# Fitting an antibody to 3-dehydroquinate dehydratase

The target, a bacterial 3-dehydroquinate dehydratase: MKKVLMMHGPSHNMFGHRDKNLYGTVTYEEINRKMEETAKELGLELEIFQSNHEGDFIDKVQEAFFQKVDAVIANPGGWTNSSIAVKDALDILTCPRVEVHMSNVFKKHNGTAQAETAKTATGVIIGFGAEAYCLALQAVAAILKD

The starting antibody Fv: VH: QVQLQQPGTDLVKPGASVKLSCKASGYDFTKGVIHWVKQRPGQGLEWIGNIFPNSGKTNQNEKFKNKATLTVDKSSSTAYMHLSSLTSEDSAVYYCAIDAQRDDYWGQGTTLTVSS VL: DIVMTQSQKFMSTSVGDRVSVTCKASQNIGSFVAWYQQKPGQSPKALIYSASNRYSGVPDRFTGSGSGTDFTLTISDVQSEDLTEYFCEQYSRLPPTFGGGTKLEIK

The site brings together the target's helical Phe65, Phe66, Gln67 and Ile92 with loops bearing Lys68, Asp70, Thr94 and Cys95. The antibody's heavy chain, VH, covers the hydrophobic residues and sets CDR-H3 against the loops, while its light chain, VL, meets Gln67, Lys68 and Asp70.

Antibody residues are marked VH or VL and numbered sequentially along each chain; unmarked residues are the target's. All structures and outcomes here are computed, and none is confirmed by experiment.

## 1. VH Asn54→His

Problem: Would VH Asn54→His tighten or loosen the predicted grip on the target?

Solution: Neither, likely. In CDR-H2, asparagine only grazes Asp88, whereas histidine rests against it and forms a hydrogen bond. VL Ser31 also gains a hydrogen bond to Lys3. These additions bring no clear benefit, so the starting design remains the running best.

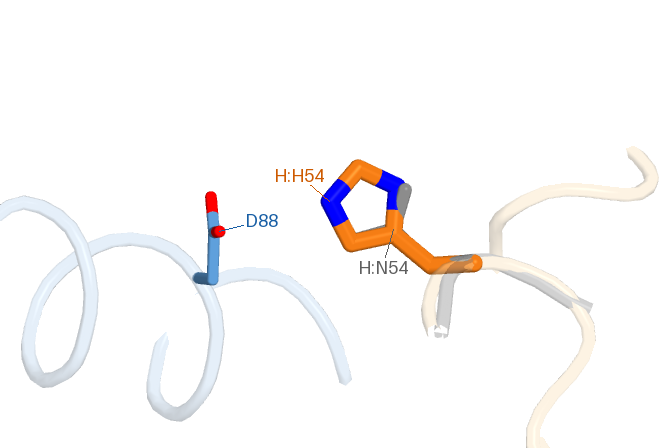
VH Asn54→His beside Asp88, with the old side chain gray, the new one orange and the target's residue blue. Here and below, any dashes link polar atoms that lie close in one sampled model; the text goes by what most predictions agree on, which may be fewer bonds.

## 2. VH Ala100→Ser

Problem: Rank VH Ala100→Ser against the running best: which is predicted to bind more strongly?

Solution: The running best, by far. Serine keeps this CDR-H3 position's backbone hydrogen bond to Thr94 but loses alanine's packing there. The backbone bonds from VH Gly32 to Ile92 and VH Gln101 to Lys68 also disappear, as does VH Val33's contact with Phe66. A hydroxyl may be ill suited to this spot, unsettling its neighbors.

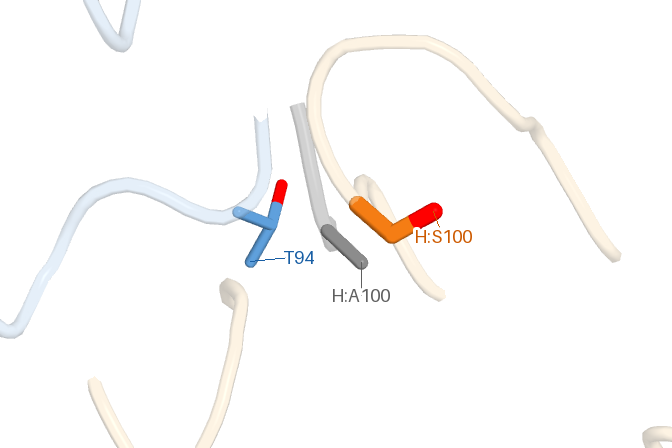
VH Ala100→Ser beside target Thr94.

## 3. VH Ala100→Leu

Problem: What's the modelled binding outcome of VH Ala100→Leu?

Solution: No meaningful shift. Leucine preserves both the backbone hydrogen bond and the packing with Thr94. A larger nonpolar side chain apparently fits without adding anything useful, and alanine stays.

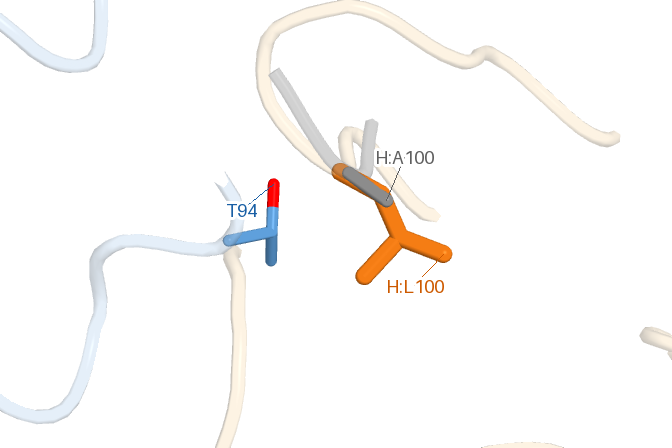
VH Ala100→Leu beside target Thr94.

## 4. VH Arg102→Trp

Problem: What's the predicted effect of VH Arg102→Trp on binding?

Solution: Negative, and strongly so. This CDR-H3 arginine lies against Asp70, though near the like charge of Lys2. With tryptophan, the antibody cannot be placed reliably. Losing a flexible, positive side chain beside Asp70 may cost more than any relief near Lys2 repays.

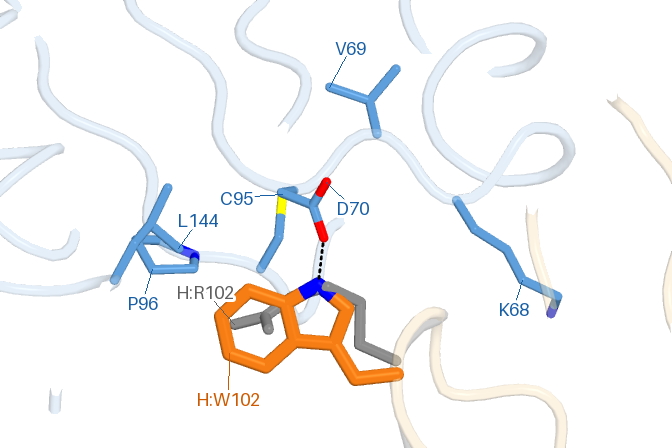
VH Arg102→Trp among target residues including Asp70, Pro96 and Leu144.

## 5. VH Gln101→Asn

Problem: Would VH Gln101→Asn tighten or loosen the modelled grip?

Solution: Loosen it greatly. From CDR-H3, glutamine nestles against Phe65, Lys68 and Cys95 and hydrogen-bonds to the backbone of Val69, Thr94 and Cys95. The variant has no dependable binding geometry. Asparagine offers the same amide on a chain one carbon shorter, probably too short to reach those partners.

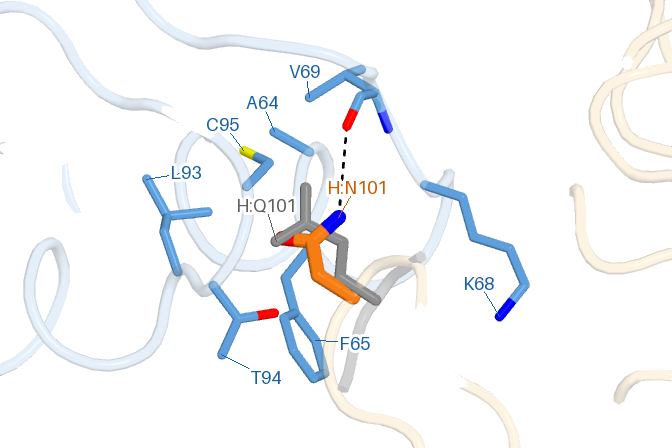
VH Gln101→Asn with target Phe65, Lys68, Val69, Thr94 and Cys95.

## 6. VH Ala100→Ile/Asp104→Glu and VL Val33→Leu/Arg93→Lys

Problem: Which is expected to bind more strongly, the running best or VH Ala100→Ile/Asp104→Glu with VL Val33→Leu/Arg93→Lys?

Solution: The running best. Isoleucine retains the backbone bond to Thr94 but loses the packing. The other edited positions make no lasting target contact before or after. Meanwhile, VL Tyr49 loses its hydrogen bond to Asp70, and VL Tyr91 its packing against Gln67 and Lys68. The edits may shift the loops indirectly, but none can be blamed alone.

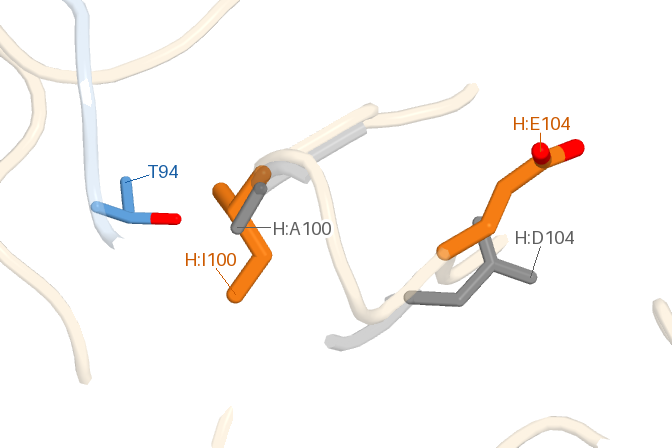
VH Ala100→Ile/Asp104→Glu with target Thr94.

## 7. VH Gly32→Ser/Phe52→Met and VL Tyr49→Leu/Tyr55→Leu

Problem: What's the computed binding outcome of VH Gly32→Ser/Phe52→Met with VL Tyr49→Leu/Tyr55→Leu?

Solution: A large reduction. In the running best, VH Gly32 bonds backbone to backbone with Ile92, and VH Phe52 covers Phe66 and Ile92. The framework's VL Tyr49 lies against Lys68 and hydrogen-bonds to Asp70, while VL Tyr55 merely brushes Lys68. The variant's placement is uncertain. Removing several aromatic surfaces at once plausibly contributes, and leucine cannot replace tyrosine's hydrogen bond.

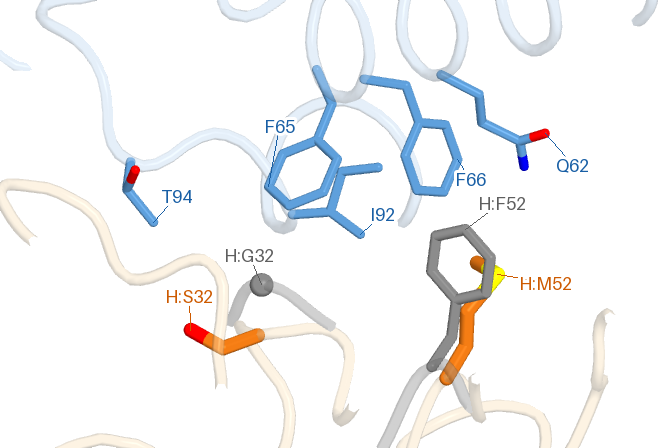
VH Gly32→Ser/Phe52→Met laid onto the earlier pose, near target Phe65, Phe66 and Ile92.

## 8. VH Gln101→Val

Problem: What's the expected effect of VH Gln101→Val on binding?

Solution: Negative, by a wide margin. No trustworthy complex emerges. Short, branched valine has no amide to reproduce glutamine's bonds to the target backbone. Together with the asparagine variant, this suggests that the position needs reach as well as polarity.

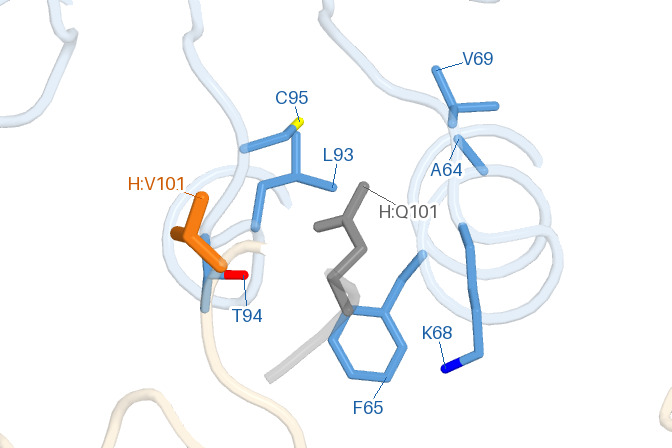
VH Gln101→Val overlaid on the earlier pose, with target Phe65, Val69, Thr94 and Cys95.

## 9. VH Gly32→Asp/Phe52→Lys/Arg102→Pro and VL Phe32→Tyr

Problem: Would VH Gly32→Asp/Phe52→Lys/Arg102→Pro with VL Phe32→Tyr tighten or loosen the predicted grip?

Solution: Loosen it sharply. Charges arrive at positions that meet hydrophobic Phe66 and Ile92, proline replaces the arginine against Asp70, and the VL ring beside Gln67 gains a hydroxyl. The new contacts cannot be read with confidence. Buried charge or a constrained CDR-H3 could be responsible, but the edits are not separated.

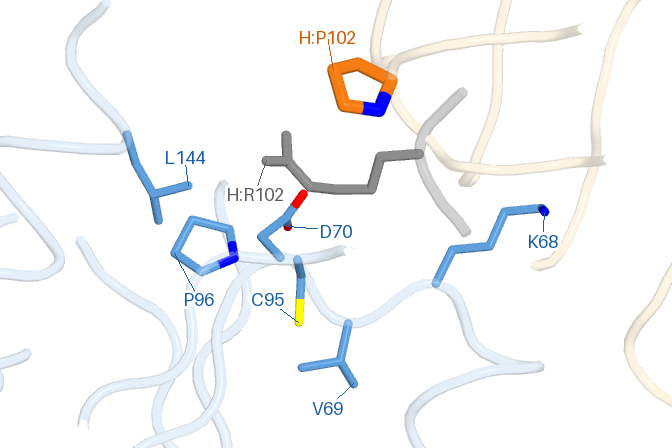
VH Arg102→Pro laid onto the earlier pose, near target Asp70, Pro96 and Leu144.

## 10. VH Asn54→Asp/Ala100→Glu/Arg102→Gln and VL Phe32→Trp

Problem: Rank VH Asn54→Asp/Ala100→Glu/Arg102→Gln with VL Phe32→Trp against the running best: which has the stronger predicted binding?

Solution: The running best, by a long way. The original residues meet Asp88 (faintly), Thr94, Asp70 and Gln67, respectively; the variant finds no convincing placement. The VH edits make the antibody more negative near target aspartates, which may cause repulsion, although the bulkier VL ring could also interfere.

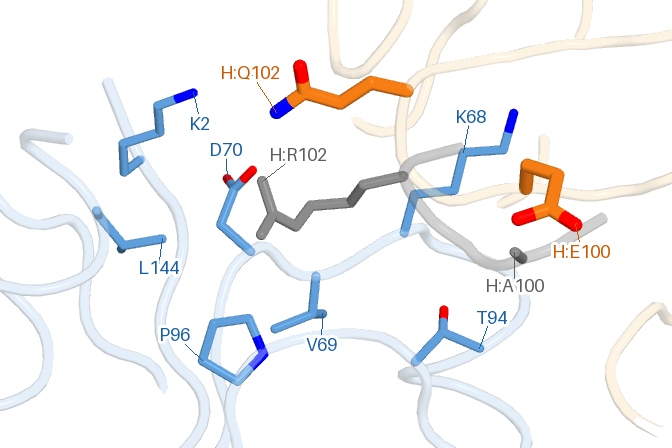
VH Ala100→Glu/Arg102→Gln with target Lys2, Lys68, Asp70 and Thr94.

## 11. VL Tyr91→His

Problem: What's the predicted binding outcome of VL Tyr91→His?

Solution: An improvement, making this the running best. In CDR-L3, histidine keeps tyrosine's packing against Gln67 and Lys68 and adds hydrogen bonds to the backbone of Phe66 and Gln67. Its compact, nitrogen-bearing ring seems to let VL settle closer: VL Ser31 now bonds to Lys3, VL Phe32 touches that lysine, and VL Tyr49 presses against Asp70. VH Gly32 gives up its backbone bond to Ile92.

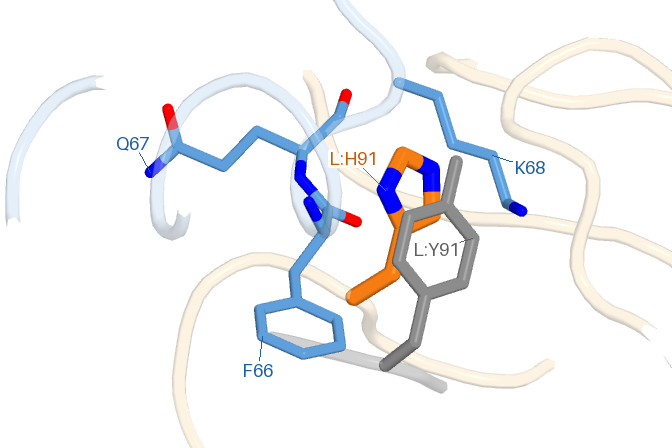
VL Tyr91→His with target Phe66, Gln67 and Lys68.

## 12. VL Ser92→Tyr

Problem: What's the modelled effect of VL Ser92→Tyr on binding?

Solution: Positive, and the edit is carried forward. Either residue at this CDR-L3 position bonds to Gln67 through its own backbone, so direct contacts do not explain the gain. Tyrosine may instead reshape the loop, since VL His91, VL Leu94 and VL Pro96 now gather against Phe66. In exchange, Phe66 loses its contact with VH Phe52 and its backbone bond to VL His91.

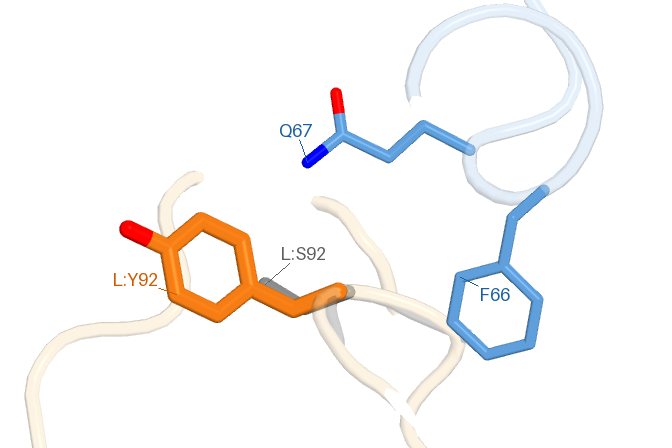
VL Ser92→Tyr with target Phe66 and Gln67.

## 13. VH Val33→Ser/Ser55→Ala/Lys57→Trp and VL Phe32→Tyr

Problem: Would VH Val33→Ser/Ser55→Ala/Lys57→Trp with VL Phe32→Tyr tighten or loosen the computed grip?

Solution: Tighten it, and all four edits join the running best. In CDR-H2, VH Lys57 scarcely reaches Gln62, whereas tryptophan spreads across Asp88, Ala89 and Ile92. In CDR-L1, VL Tyr32 keeps the ring contacts with Lys3 and Gln67 and adds a hydrogen bond to Gln67. VH position 33 still touches Phe65, and VH position 55 still lacks a steady partner.

Phe66 now lies against VH His35, VH Asn50 and VH Phe52 while leaving VL His91 and VL Pro96, and VH Gln101 loses its backbone bond to Lys68. The broad indole and the new hydroxyl are plausible contributors, but neither is tested alone.

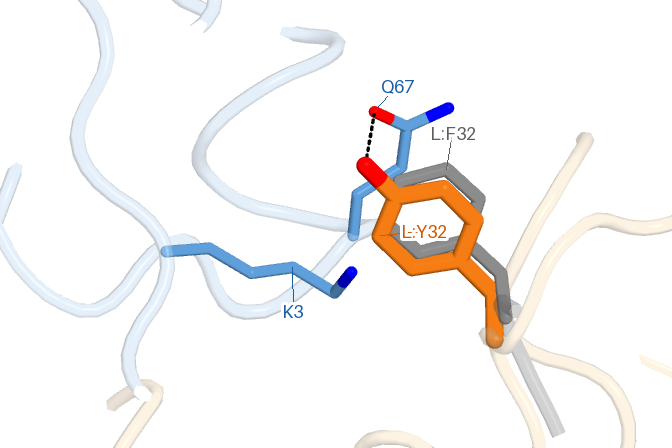
VL Phe32→Tyr with target Lys3 and Gln67.

## 14. VH Phe52→Tyr/Gln101→Trp and VL Tyr49→Ser/Asn53→His

Problem: Which is predicted to bind more strongly, VH Phe52→Tyr/Gln101→Trp with VL Tyr49→Ser/Asn53→His, or the running best?

Solution: The running best, by a large margin. The variant's position on the target is unresolved. Tryptophan may overfill VH Gln101's niche, and serine probably cannot span VL Tyr49's contacts with Lys2, Lys68 and Asp70. The edits to VH Phe52, on the hydrophobic patch, and VL Asn53, which only skims the target, may also contribute.

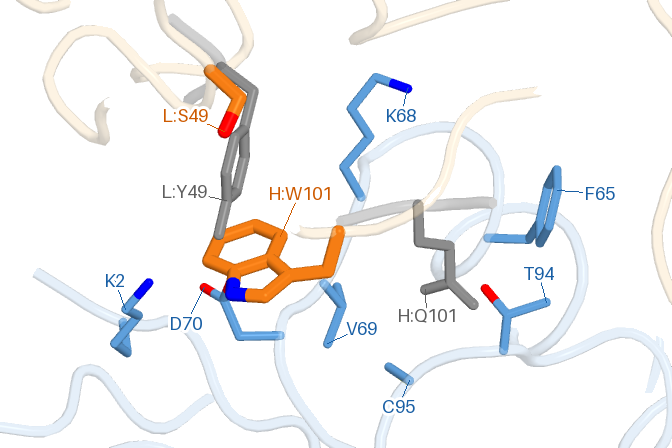
VH Gln101→Trp and VL Tyr49→Ser overlaid on the earlier pose, with target Lys2, Phe65, Lys68, Asp70 and Thr94.

## 15. VL Tyr92→Glu

Problem: What's the expected binding outcome of VL Tyr92→Glu?

Solution: A steep reduction. Glutamate could in principle keep the backbone bond to Gln67, yet no reliable arrangement results. Since both serine and tyrosine are accommodated here, negative charge is a likelier culprit than size, though the contacts do not show why.

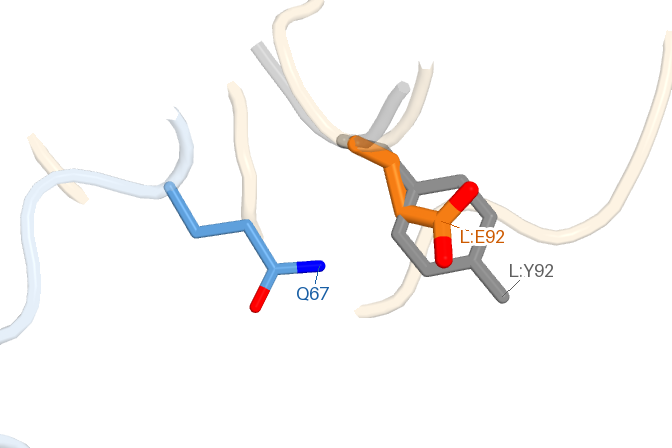
VL Tyr92→Glu laid onto the earlier pose, beside target Gln67.

## What the target wants

Variant 13 is the best overall, with far stronger predicted binding than the start. It carries VH Val33→Ser/Ser55→Ala/Lys57→Trp and VL Phe32→Tyr/Tyr91→His/Ser92→Tyr.

Its sequence: VH: QVQLQQPGTDLVKPGASVKLSCKASGYDFTKGSIHWVKQRPGQGLEWIGNIFPNAGWTNQNEKFKNKATLTVDKSSSTAYMHLSSLTSEDSAVYYCAIDAQRDDYWGQGTTLTVSS VL: DIVMTQSQKFMSTSVGDRVSVTCKASQNIGSYVAWYQQKPGQSPKALIYSASNRYSGVPDRFTGSGSGTDFTLTISDVQSEDLTEYFCEQHYRLPPTFGGGTKLEIK

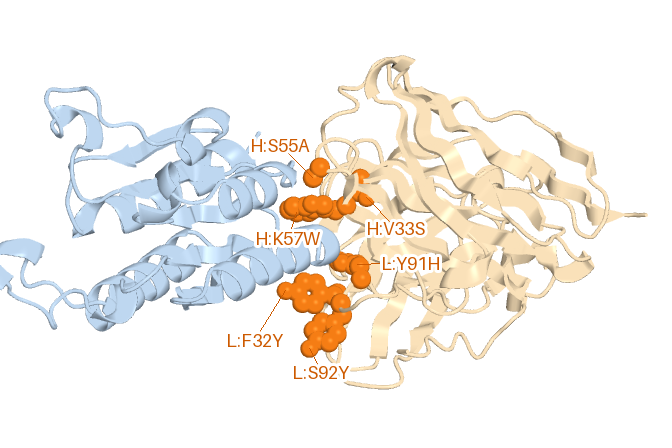
The final complex, with the target pale blue, the antibody pale orange and side chains that differ from the start as orange spheres.

The predictions favor a CDR-H3 built around VH Gln101, whose amide reaches the target backbone. Beside it, VH Asp99 pairs with Lys68, VH Arg102 forms a salt bridge with Asp70 in the final complex, and alanine or leucine at VH position 100 rests against Thr94.

Around that core, they favor VL His91 bonding to Gln67's backbone, with VL Tyr92 next to it. The best model also covers the hydrophobic patch with aromatic VH Phe52 and VH Trp57, and meets the polar edge with hydrogen-bonding VL Tyr32 and VL Tyr49, although these positions are only varied in combination.

The predictions argue against shortening VH Gln101, and against serine at VH position 100, tryptophan at VH position 102 and glutamate at VL position 92.